A methionine lay amid the strands that formed most of this binding site, its flexible, nonpolar side chain sharing the surface with isoleucines, serines and histidines. The target was holo-[acyl-carrier-protein] synthase from Levilactobacillus brevis.

Target sequence: MIYGTGIDITDLKRVQRVVERQPRFLTKVLTPNERVDYQKLSGQRALEFIAGRWSAKESYSKAMGTGIGATVTFQDIEIRDNDAGRPVVRRQPFGGIAHVSISHTETVVMTQVILERGNESW

The starting design was an 85-residue minibinder that met these strands with its second and third helices.

Starting sequence: SKLKREFDRLRAEFARFYNENVKNASPDVQADMKALFESHSELFALLMELFLNTKSPSDRERIARFFRSHSELHERIMKRVARRN

A model of the two together, with the target as the first chain:
């Protein structure tokens, strides 16, 4: 069962301004494990990382049909790279399968989430 | 352009598969196929708008690659859903 889908395109300059102006933005959006991944990066790659995770969590919340709020928070969603360097949802409030994709240009990040009801033992 | 033609081709191929298979599917499978079709349609519309407003050849290529990868993902899921009939 397709539970929901979400897509987000976010301007990298906008994310940069938010990071610079909001001292707690990184700890609000990133889980502790994601902050470990973030701390290994610098410059443009660090910007792309936080923008990607923020955008992907927005896409996730759209797919849930709730938005980010009391039901689904940024801390409830953890996205880390697998060994192939692809983002994978490691922890989430949804009991099924989450497909996530993250990419960027010089100016935007593009993300998508597809949620499948994952109790499909049959 | 070649990249724009690829966008159009991927959109058309996905739509063709949907249109050819949805009417023979059970109601639950039809709902899942429709959700995937609508998701792919939204992705196409957003990325095509971004693509047409992007001048950098390398960025145009990145946008096209994102759409291609996601068309492949949608197609894999759509085919799995269709097999549940």
């Amino acid at each position: 069962m397709i539970y929901g889908t979400g897509i987000d395109i976010t301007d990298l300059k906008r994310v940069q301004r938010v990071v610079e102006r909001q001292p707690r933005f990184l700890t609000k959006v990133l889980t502790p494990n994601e902050r470990v991944d973030y701390q290994k990066l610098s410059g443009q790659r660090a910007l792309e990382f936080i923008a990607g995770r923020w955008s992907a969590k927005e896409s996730y919340s759209k797919a849930m049909g709730t938005g980010i709020g009391a039901t689904v928070t940024f801390q409830d969603i953890e996205i880390r790279d697998n060994d192939a360097g692809r983002p994978v949802v490691r922890r989430q409030p949804f009991g099924g399968i989450a497909h996530v994709s993250i990419s960027h240009t010089e100016t935007v990040v593009m993300t998508q989430v597809i949620l499948e009801r994952g109790n499909e033992s049959w | 352009s070649k990249l724009k033609r690829e966008f159009d081709r991927l959109r058309a191929e996905f739509a063709r598969f949907y249109n050819e298979n949805v009417k023979n599917a059970s109601p639950d499978v039809q709902a899942d196929m429709k959700a995937l079709f609508e998701s792919h349609s939204e992705l196409f519309a957003l990325l095509m708008e971004l693509f047409l407003n992007t001048k950098s050849p390398s960025d145009r290529e990145r946008i096209a690659r994102f759409f291609r990868s996601h068309s492949e993902l949608h197609e894999r899921i759509m085919k799995r859903v269709a097999r549940r009939n």

All structures and effects on binding described here came from computation rather than experiment.

## Variant 1: positions 35 and 77

The first variant changed the binder's alanine 35 to asparagine and isoleucine 77 to valine. Ala35, in helix 2, had rested against target Ile2, and Ile77, in helix 3, against target His99 and Ile114. Predicted binding was reduced, so the starting design remained the running best. Asn35 still met Ile2, but Val77 only grazed target Ile2 and Glu116. Shortening residue 77 probably cost useful packing, although the polar asparagine may also have contributed.

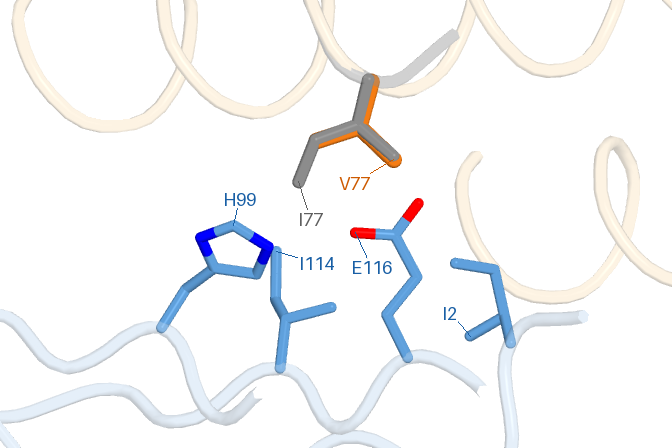
Isoleucine 77 to valine, with the old side chain gray, the new one orange, and target Ile2, His99, Ile114 and Glu116 blue. Throughout, dashed lines are the polar contacts of just the one model drawn; a bond that most other predictions lack is treated as absent in the text.

## Variant 2: positions 35 and 80

Next came alanine 35 to leucine, beside target Ile2, and arginine 80 to tyrosine, where helix 3 had formed a salt bridge with target Glu116. The modelled interface deteriorated. Leu35 kept the Ile2 contact, while Tyr80 hardly reached Glu116. A neutral ring cannot replace a charge pair, which made the lost bridge the likelier cause.

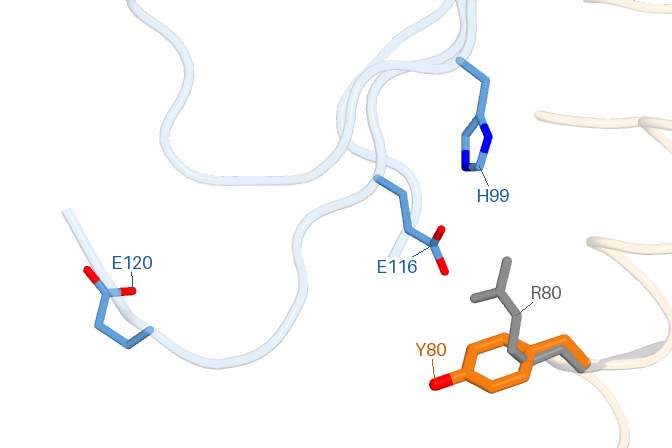
Arginine 80 to tyrosine, with target His99, Glu116 and Glu120.

## Variant 3: positions 26 and 69

This variant combined serine 26 to threonine, in a loop, with serine 69 to glutamate, in helix 3. Neither serine had made lasting contact with the target. The pair was predicted to be beneficial and was carried forward. Neither new residue engaged the target, and binder Ile77 lost touch with target His99, so the contacts did not explain the gain.

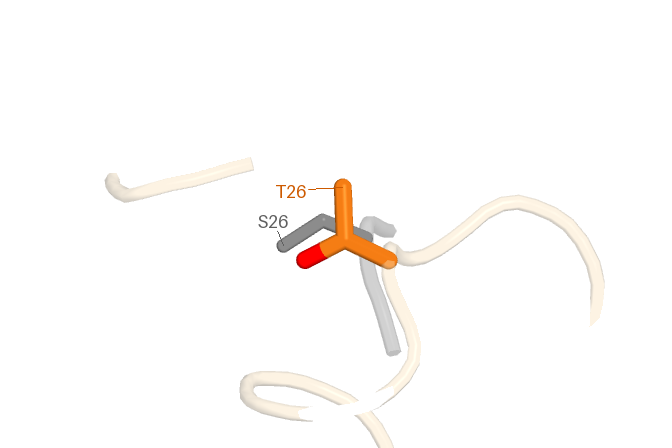
Serine 26 to threonine, with no target residue near enough to draw.

## Variant 4: positions 42 and 80

Glutamate 42 to aspartate shortened a helix 2 side chain lying against target Ile7, and arginine 80 to glutamate reversed the charge paired with target Glu116. Predicted binding was greatly reduced. Asp42 merely brushed Ile7, and Glu80 had no stable partner. Replacing attraction with repulsion plausibly compounded the thinner packing.

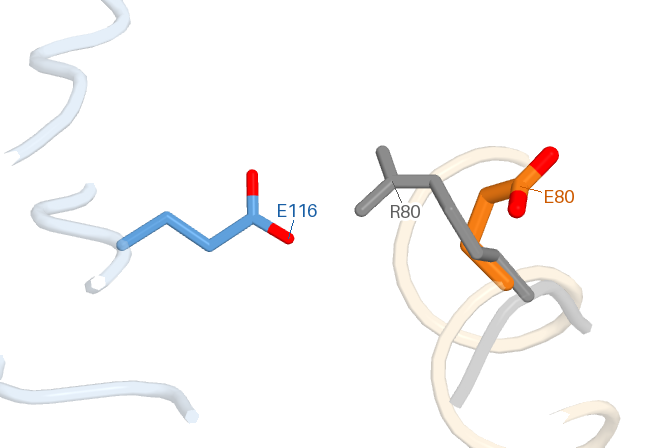
Arginine 80 to glutamate, with target Glu116.

## Variant 5: positions 46 and 62

The mutations here were leucine 46 to valine in helix 2 and arginine 62 to tyrosine in helix 3. The old residues had touched target Ile7 and Thr105, respectively. The combination was predicted to be strongly deleterious. The binder could no longer be placed reliably on the target, leaving no contacts from which to infer a cause.

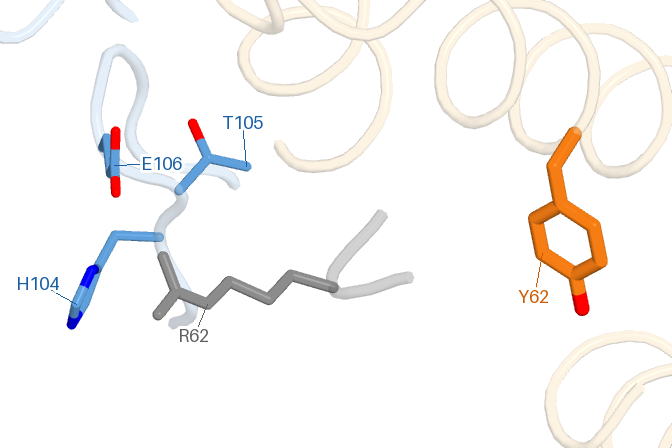
Arginine 62 to tyrosine, laid onto the earlier design's pose, with target His104, Thr105 and Glu106.

## Variant 6: positions 74 and 77

Helix 3 received histidine 74 to threonine and isoleucine 77 to leucine. Both old residues had leaned on target Ile114, and His74 had hydrogen-bonded to target Gln112. The modelled interface improved, making this the running best.

Leu77 stayed against Ile114, which Thr74 scarcely touched. Binder Phe66 gained contact with target Ile102 and Gln112, while some interactions disappeared, including a hydrogen bond from binder His70 to target Ser101. The helix may have settled into a better nonpolar fit, though neither mutation could be credited alone.

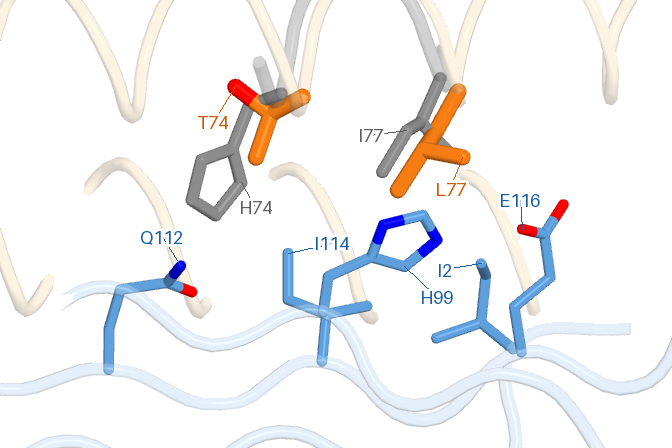
Isoleucine 77 to leucine and histidine 74 to threonine, with target Ile2, His99, Gln112, Ile114 and Glu116.

## Variant 7: positions 36 and 47

In helix 2, leucine 36 to threonine and leucine 47 to methionine replaced residues that had covered target Ile2 and Met110, respectively. The modelled interface deteriorated sharply. Met47 kept Met110 and also reached target Ile9, but Thr36 only skimmed Ile2, and binder Asp32 lost its packing there. A small, polar threonine was probably poor cover for that isoleucine.

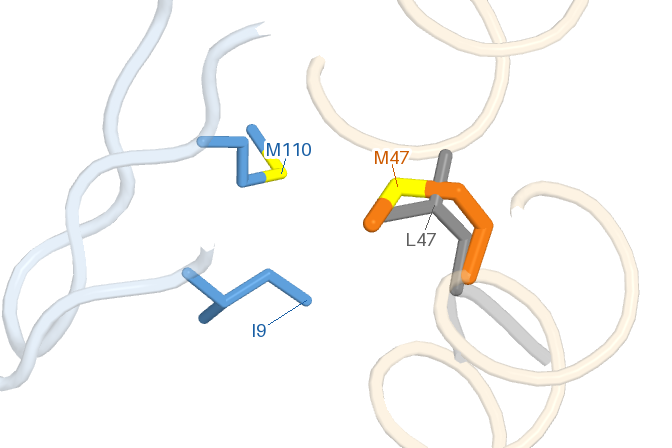
Leucine 47 to methionine, with target Ile9 and Met110.

## Variant 8: positions 20 and 31

Glutamate 20 to alanine, in helix 1, accompanied alanine 31 to arginine, in helix 2. Neither position had consistently touched the target. Predicted binding was improved, and both mutations joined the running best. The new residues also stayed clear of the target, but binder His70 gained a hydrogen bond to target Gln112. The benefit was presumably indirect, perhaps through helix stability or overall charge.

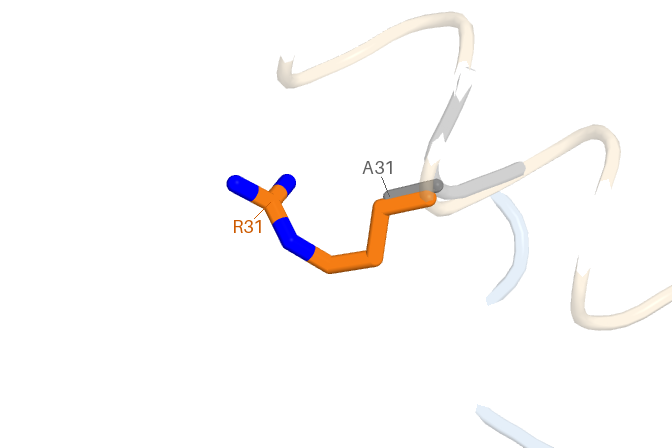
Alanine 31 to arginine, with no target residue close enough to show.

## Variant 9: positions 53 and 73

This variant changed asparagine 53 to alanine and leucine 73 to isoleucine. Asn53, in helix 2, had lacked a regular target partner, whereas Leu73, in helix 3, had spanned target His99 and Ile114. Together the mutations were predicted to be deleterious. Ile73 made only glancing contacts, and binder His70 let go of target Gln112. Isoleucine branches closer to the backbone than leucine, and that shape may have fitted less well.

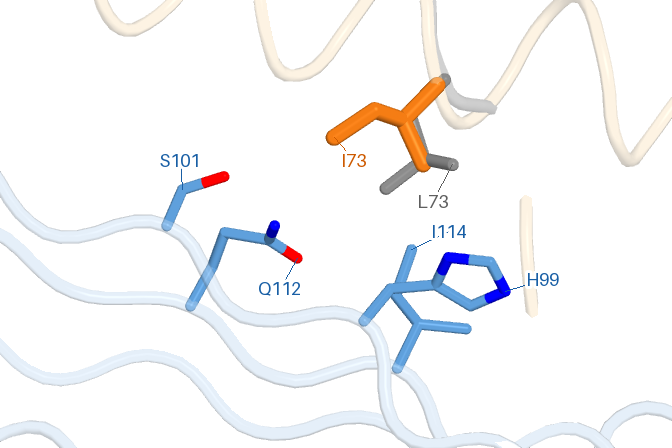
Leucine 73 to isoleucine, with target His99, Ser101, Gln112 and Ile114.

## Variant 10: positions 35 and 50

Alanine 35 to serine, next to target Ile2, was paired with leucine 50 to arginine, where helix 2 had pressed against target Val108 and Met110. A large reduction in predicted binding followed. Ser35 retained Ile2, while Arg50 gave up the nonpolar contacts for a salt bridge with target Asp11. The new charge pair apparently could not repay the lost hydrophobic packing.

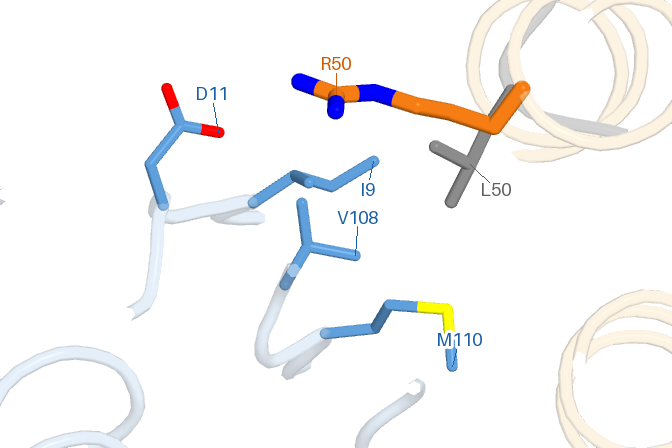
Leucine 50 to arginine, with target Ile9, Asp11, Val108 and Met110.

## Variant 11: positions 59 and 74

Aspartate 59 to serine and threonine 74 to asparagine both fell in helix 3. Asp59 had lain against the target loop at Thr105 and Glu106, hydrogen-bonding to the Glu106 backbone despite their like charges. Thr74 had just brushed target Ile114. The modelled interface deteriorated. Asn74 remained marginal, and Ser59 kept only Thr105, suggesting that serine was too small to span the loop.

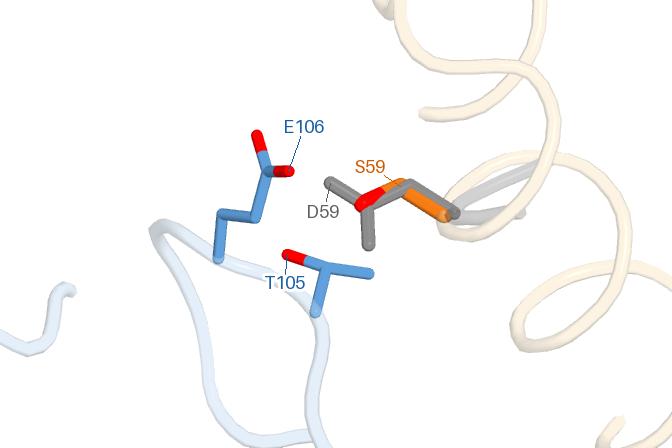
Aspartate 59 to serine, with target Thr105 and Glu106.

## Variant 12: positions 36 and 42

Leucine 36 to histidine and glutamate 42 to methionine altered the helix 2 partners of target Ile2 and Ile7, respectively. Predicted binding was markedly reduced. His36 touched both Ile2 and target Ile114, but Met42 disengaged, and binder Ala35 slipped off Ile2. A polar ring between isoleucines may have been unfavorable, as may the lost contact with Ile7.

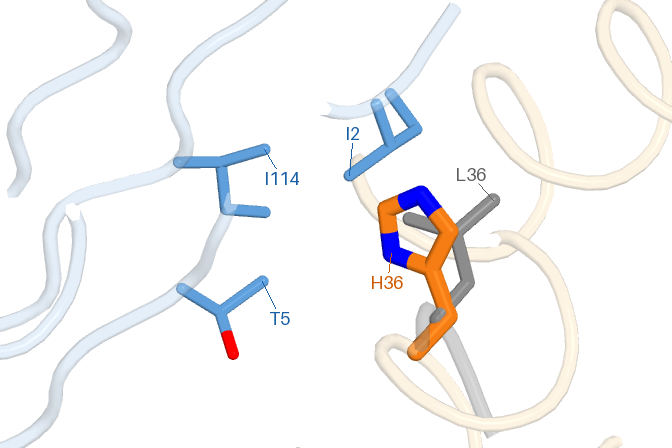
Leucine 36 to histidine, with target Ile2, Thr5 and Ile114.

## Variant 13: positions 39 and 73

Serine 39 to valine, in helix 2 against target Thr5, came with leucine 73 to valine, over target His99 and Ile114. These were predicted to be highly deleterious. Val39 added contact with target Ile7, but Val73 no longer reached Ile114, and binder Leu50 lost target Val108. As with isoleucine, early branching at 73 seemed a poor fit, although crowding at 39 remained possible.

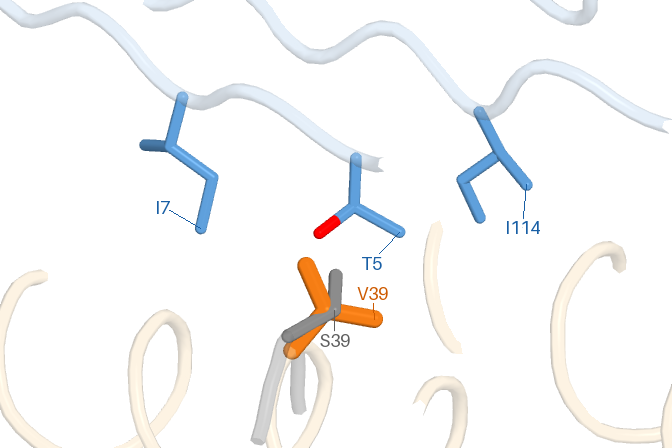
Serine 39 to valine, with target Thr5, Ile7 and Ile114.

## Variant 14: positions 77 and 80

Leucine 77 to lysine and arginine 80 to asparagine moved a positive charge one turn along helix 3. Leu77 had contacted target Ile114, and Arg80 had paired with target Glu116. The modelled interface deteriorated severely. Lys77 took over the salt bridge and hydrogen-bonded to target His99, but left Ile114. Asn80 found no partner, and binder His70 lost target Gln112. The relocated bridge probably did not make up for the packing it displaced.

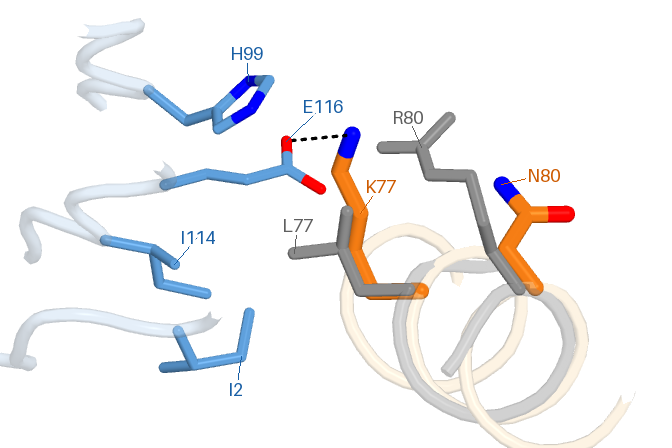
Leucine 77 to lysine and arginine 80 to asparagine, with target Ile2, His99, Ile114 and Glu116.

## Variant 15: positions 39 and 59

Serine 39 to threonine, beside target Thr5, was combined with aspartate 59 to tyrosine, at target Thr105 and Glu106. Predicted binding was essentially unchanged, and the running best stood. Thr39 kept Thr5, while Tyr59 covered both loop residues without the backbone hydrogen bond. Relief of charge repulsion may have offset that loss. Elsewhere, the helix 2 leucines lost target Met110 but gained Ile9 and Thr105.

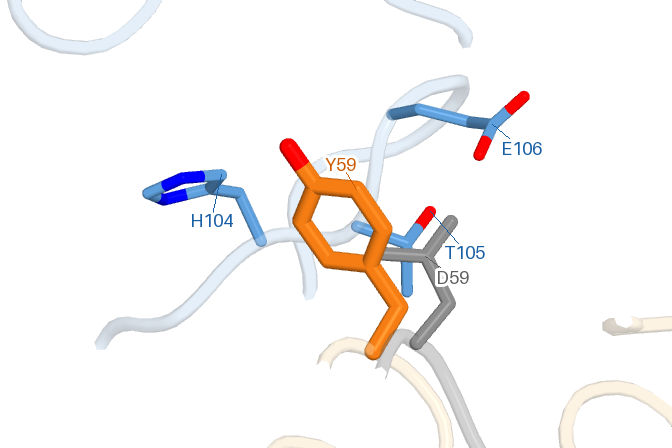
Aspartate 59 to tyrosine, with target His104, Thr105 and Glu106.

## Variant 16: positions 59 and 62

At the same target loop, aspartate 59 to lysine was joined by arginine 62 to glutamine, replacing a residue that by then rested on target His104. Predicted binding was reduced substantially. Lys59 touched Thr105 and Glu106 but formed neither a salt bridge nor the backbone hydrogen bond. Gln62 shifted to Thr105, and binder Leu50 lost target Met110. These shifts may have mattered more than placing opposite charges nearby.

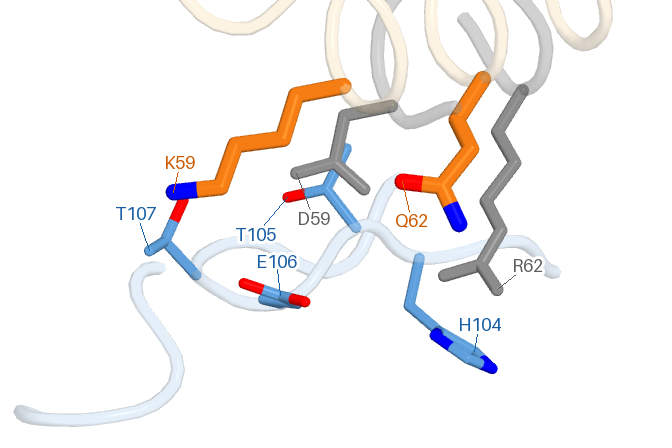
Aspartate 59 to lysine and arginine 62 to glutamine, with target His104, Thr105, Glu106 and Thr107.

## Variant 17: positions 63 and 66

Helix 3 took isoleucine 63 to glutamate and phenylalanine 66 to tryptophan. Ile63 had touched target Thr105 and Met110, while Phe66 had stretched across target Ser101 through Ser103 and Met110 through Gln112. The pair was predicted to be severely deleterious.

Trp66 hydrogen-bonded to Ser101 but lost Ile102 and Gln112. Glu63 kept only Thr105, and binder Leu47 and Leu50 also came off Met110. The bulkier ring and added charge probably disrupted the nonpolar cluster around that methionine.

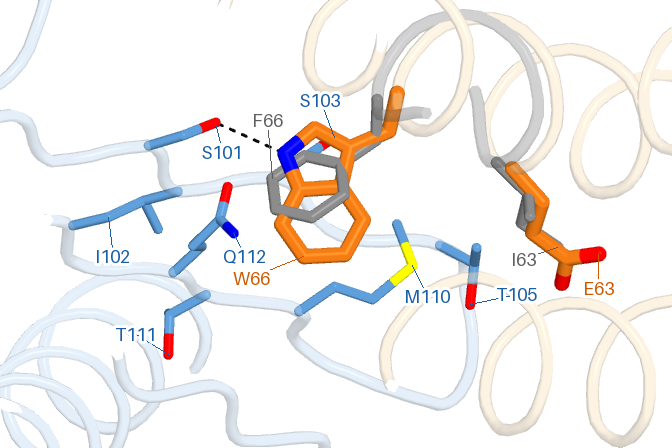
Phenylalanine 66 to tryptophan and isoleucine 63 to glutamate, with target residues including Ser101, Thr105, Met110 and Gln112.

## The resulting design

Variant 8 was the best overall, with a confidently modelled interface and predicted binding greatly improved over the start. It carried glutamate 20 to alanine, serine 26 to threonine, alanine 31 to arginine, serine 69 to glutamate, histidine 74 to threonine and isoleucine 77 to leucine.

Final sequence: SKLKREFDRLRAEFARFYNANVKNATPDVQRDMKALFESHSELFALLMELFLNTKSPSDRERIARFFREHSELTERLMKRVARRN

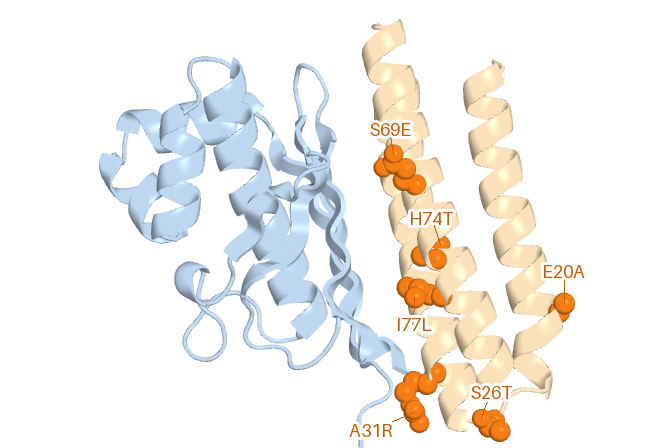
The final complex, with the target pale blue, the binder pale orange and side chains that differ from the start as orange spheres.

## What this target wanted

The predictions favored nonpolar cover for the target's strands. Binder Leu47, Leu50, Ile63 and Phe66 surrounded target Met110, Ala35 and Leu36 covered target Ile2, and leucines at 73 and 77 reached target Ile114. Binder Glu42 and Leu43 lay against target Ile7.

Around this packing, the favored design paired Arg80 with target Glu116, rested Arg62 on target His104, and made hydrogen bonds from His70 to target Gln112 and from Asp32 and Asp59 to the target backbone. Threonine at 39 and tyrosine at 59 were tolerated together.

Because mutations came in pairs, preferences at single positions remained inferences. Still, the predictions argued against polar or charged residues at 36, 50, 63 and 77, early branching at 73, a larger ring at 66, and removing Arg80. Above all, they favored keeping hydrophobic packing over trading it for a new salt bridge or hydrogen bond.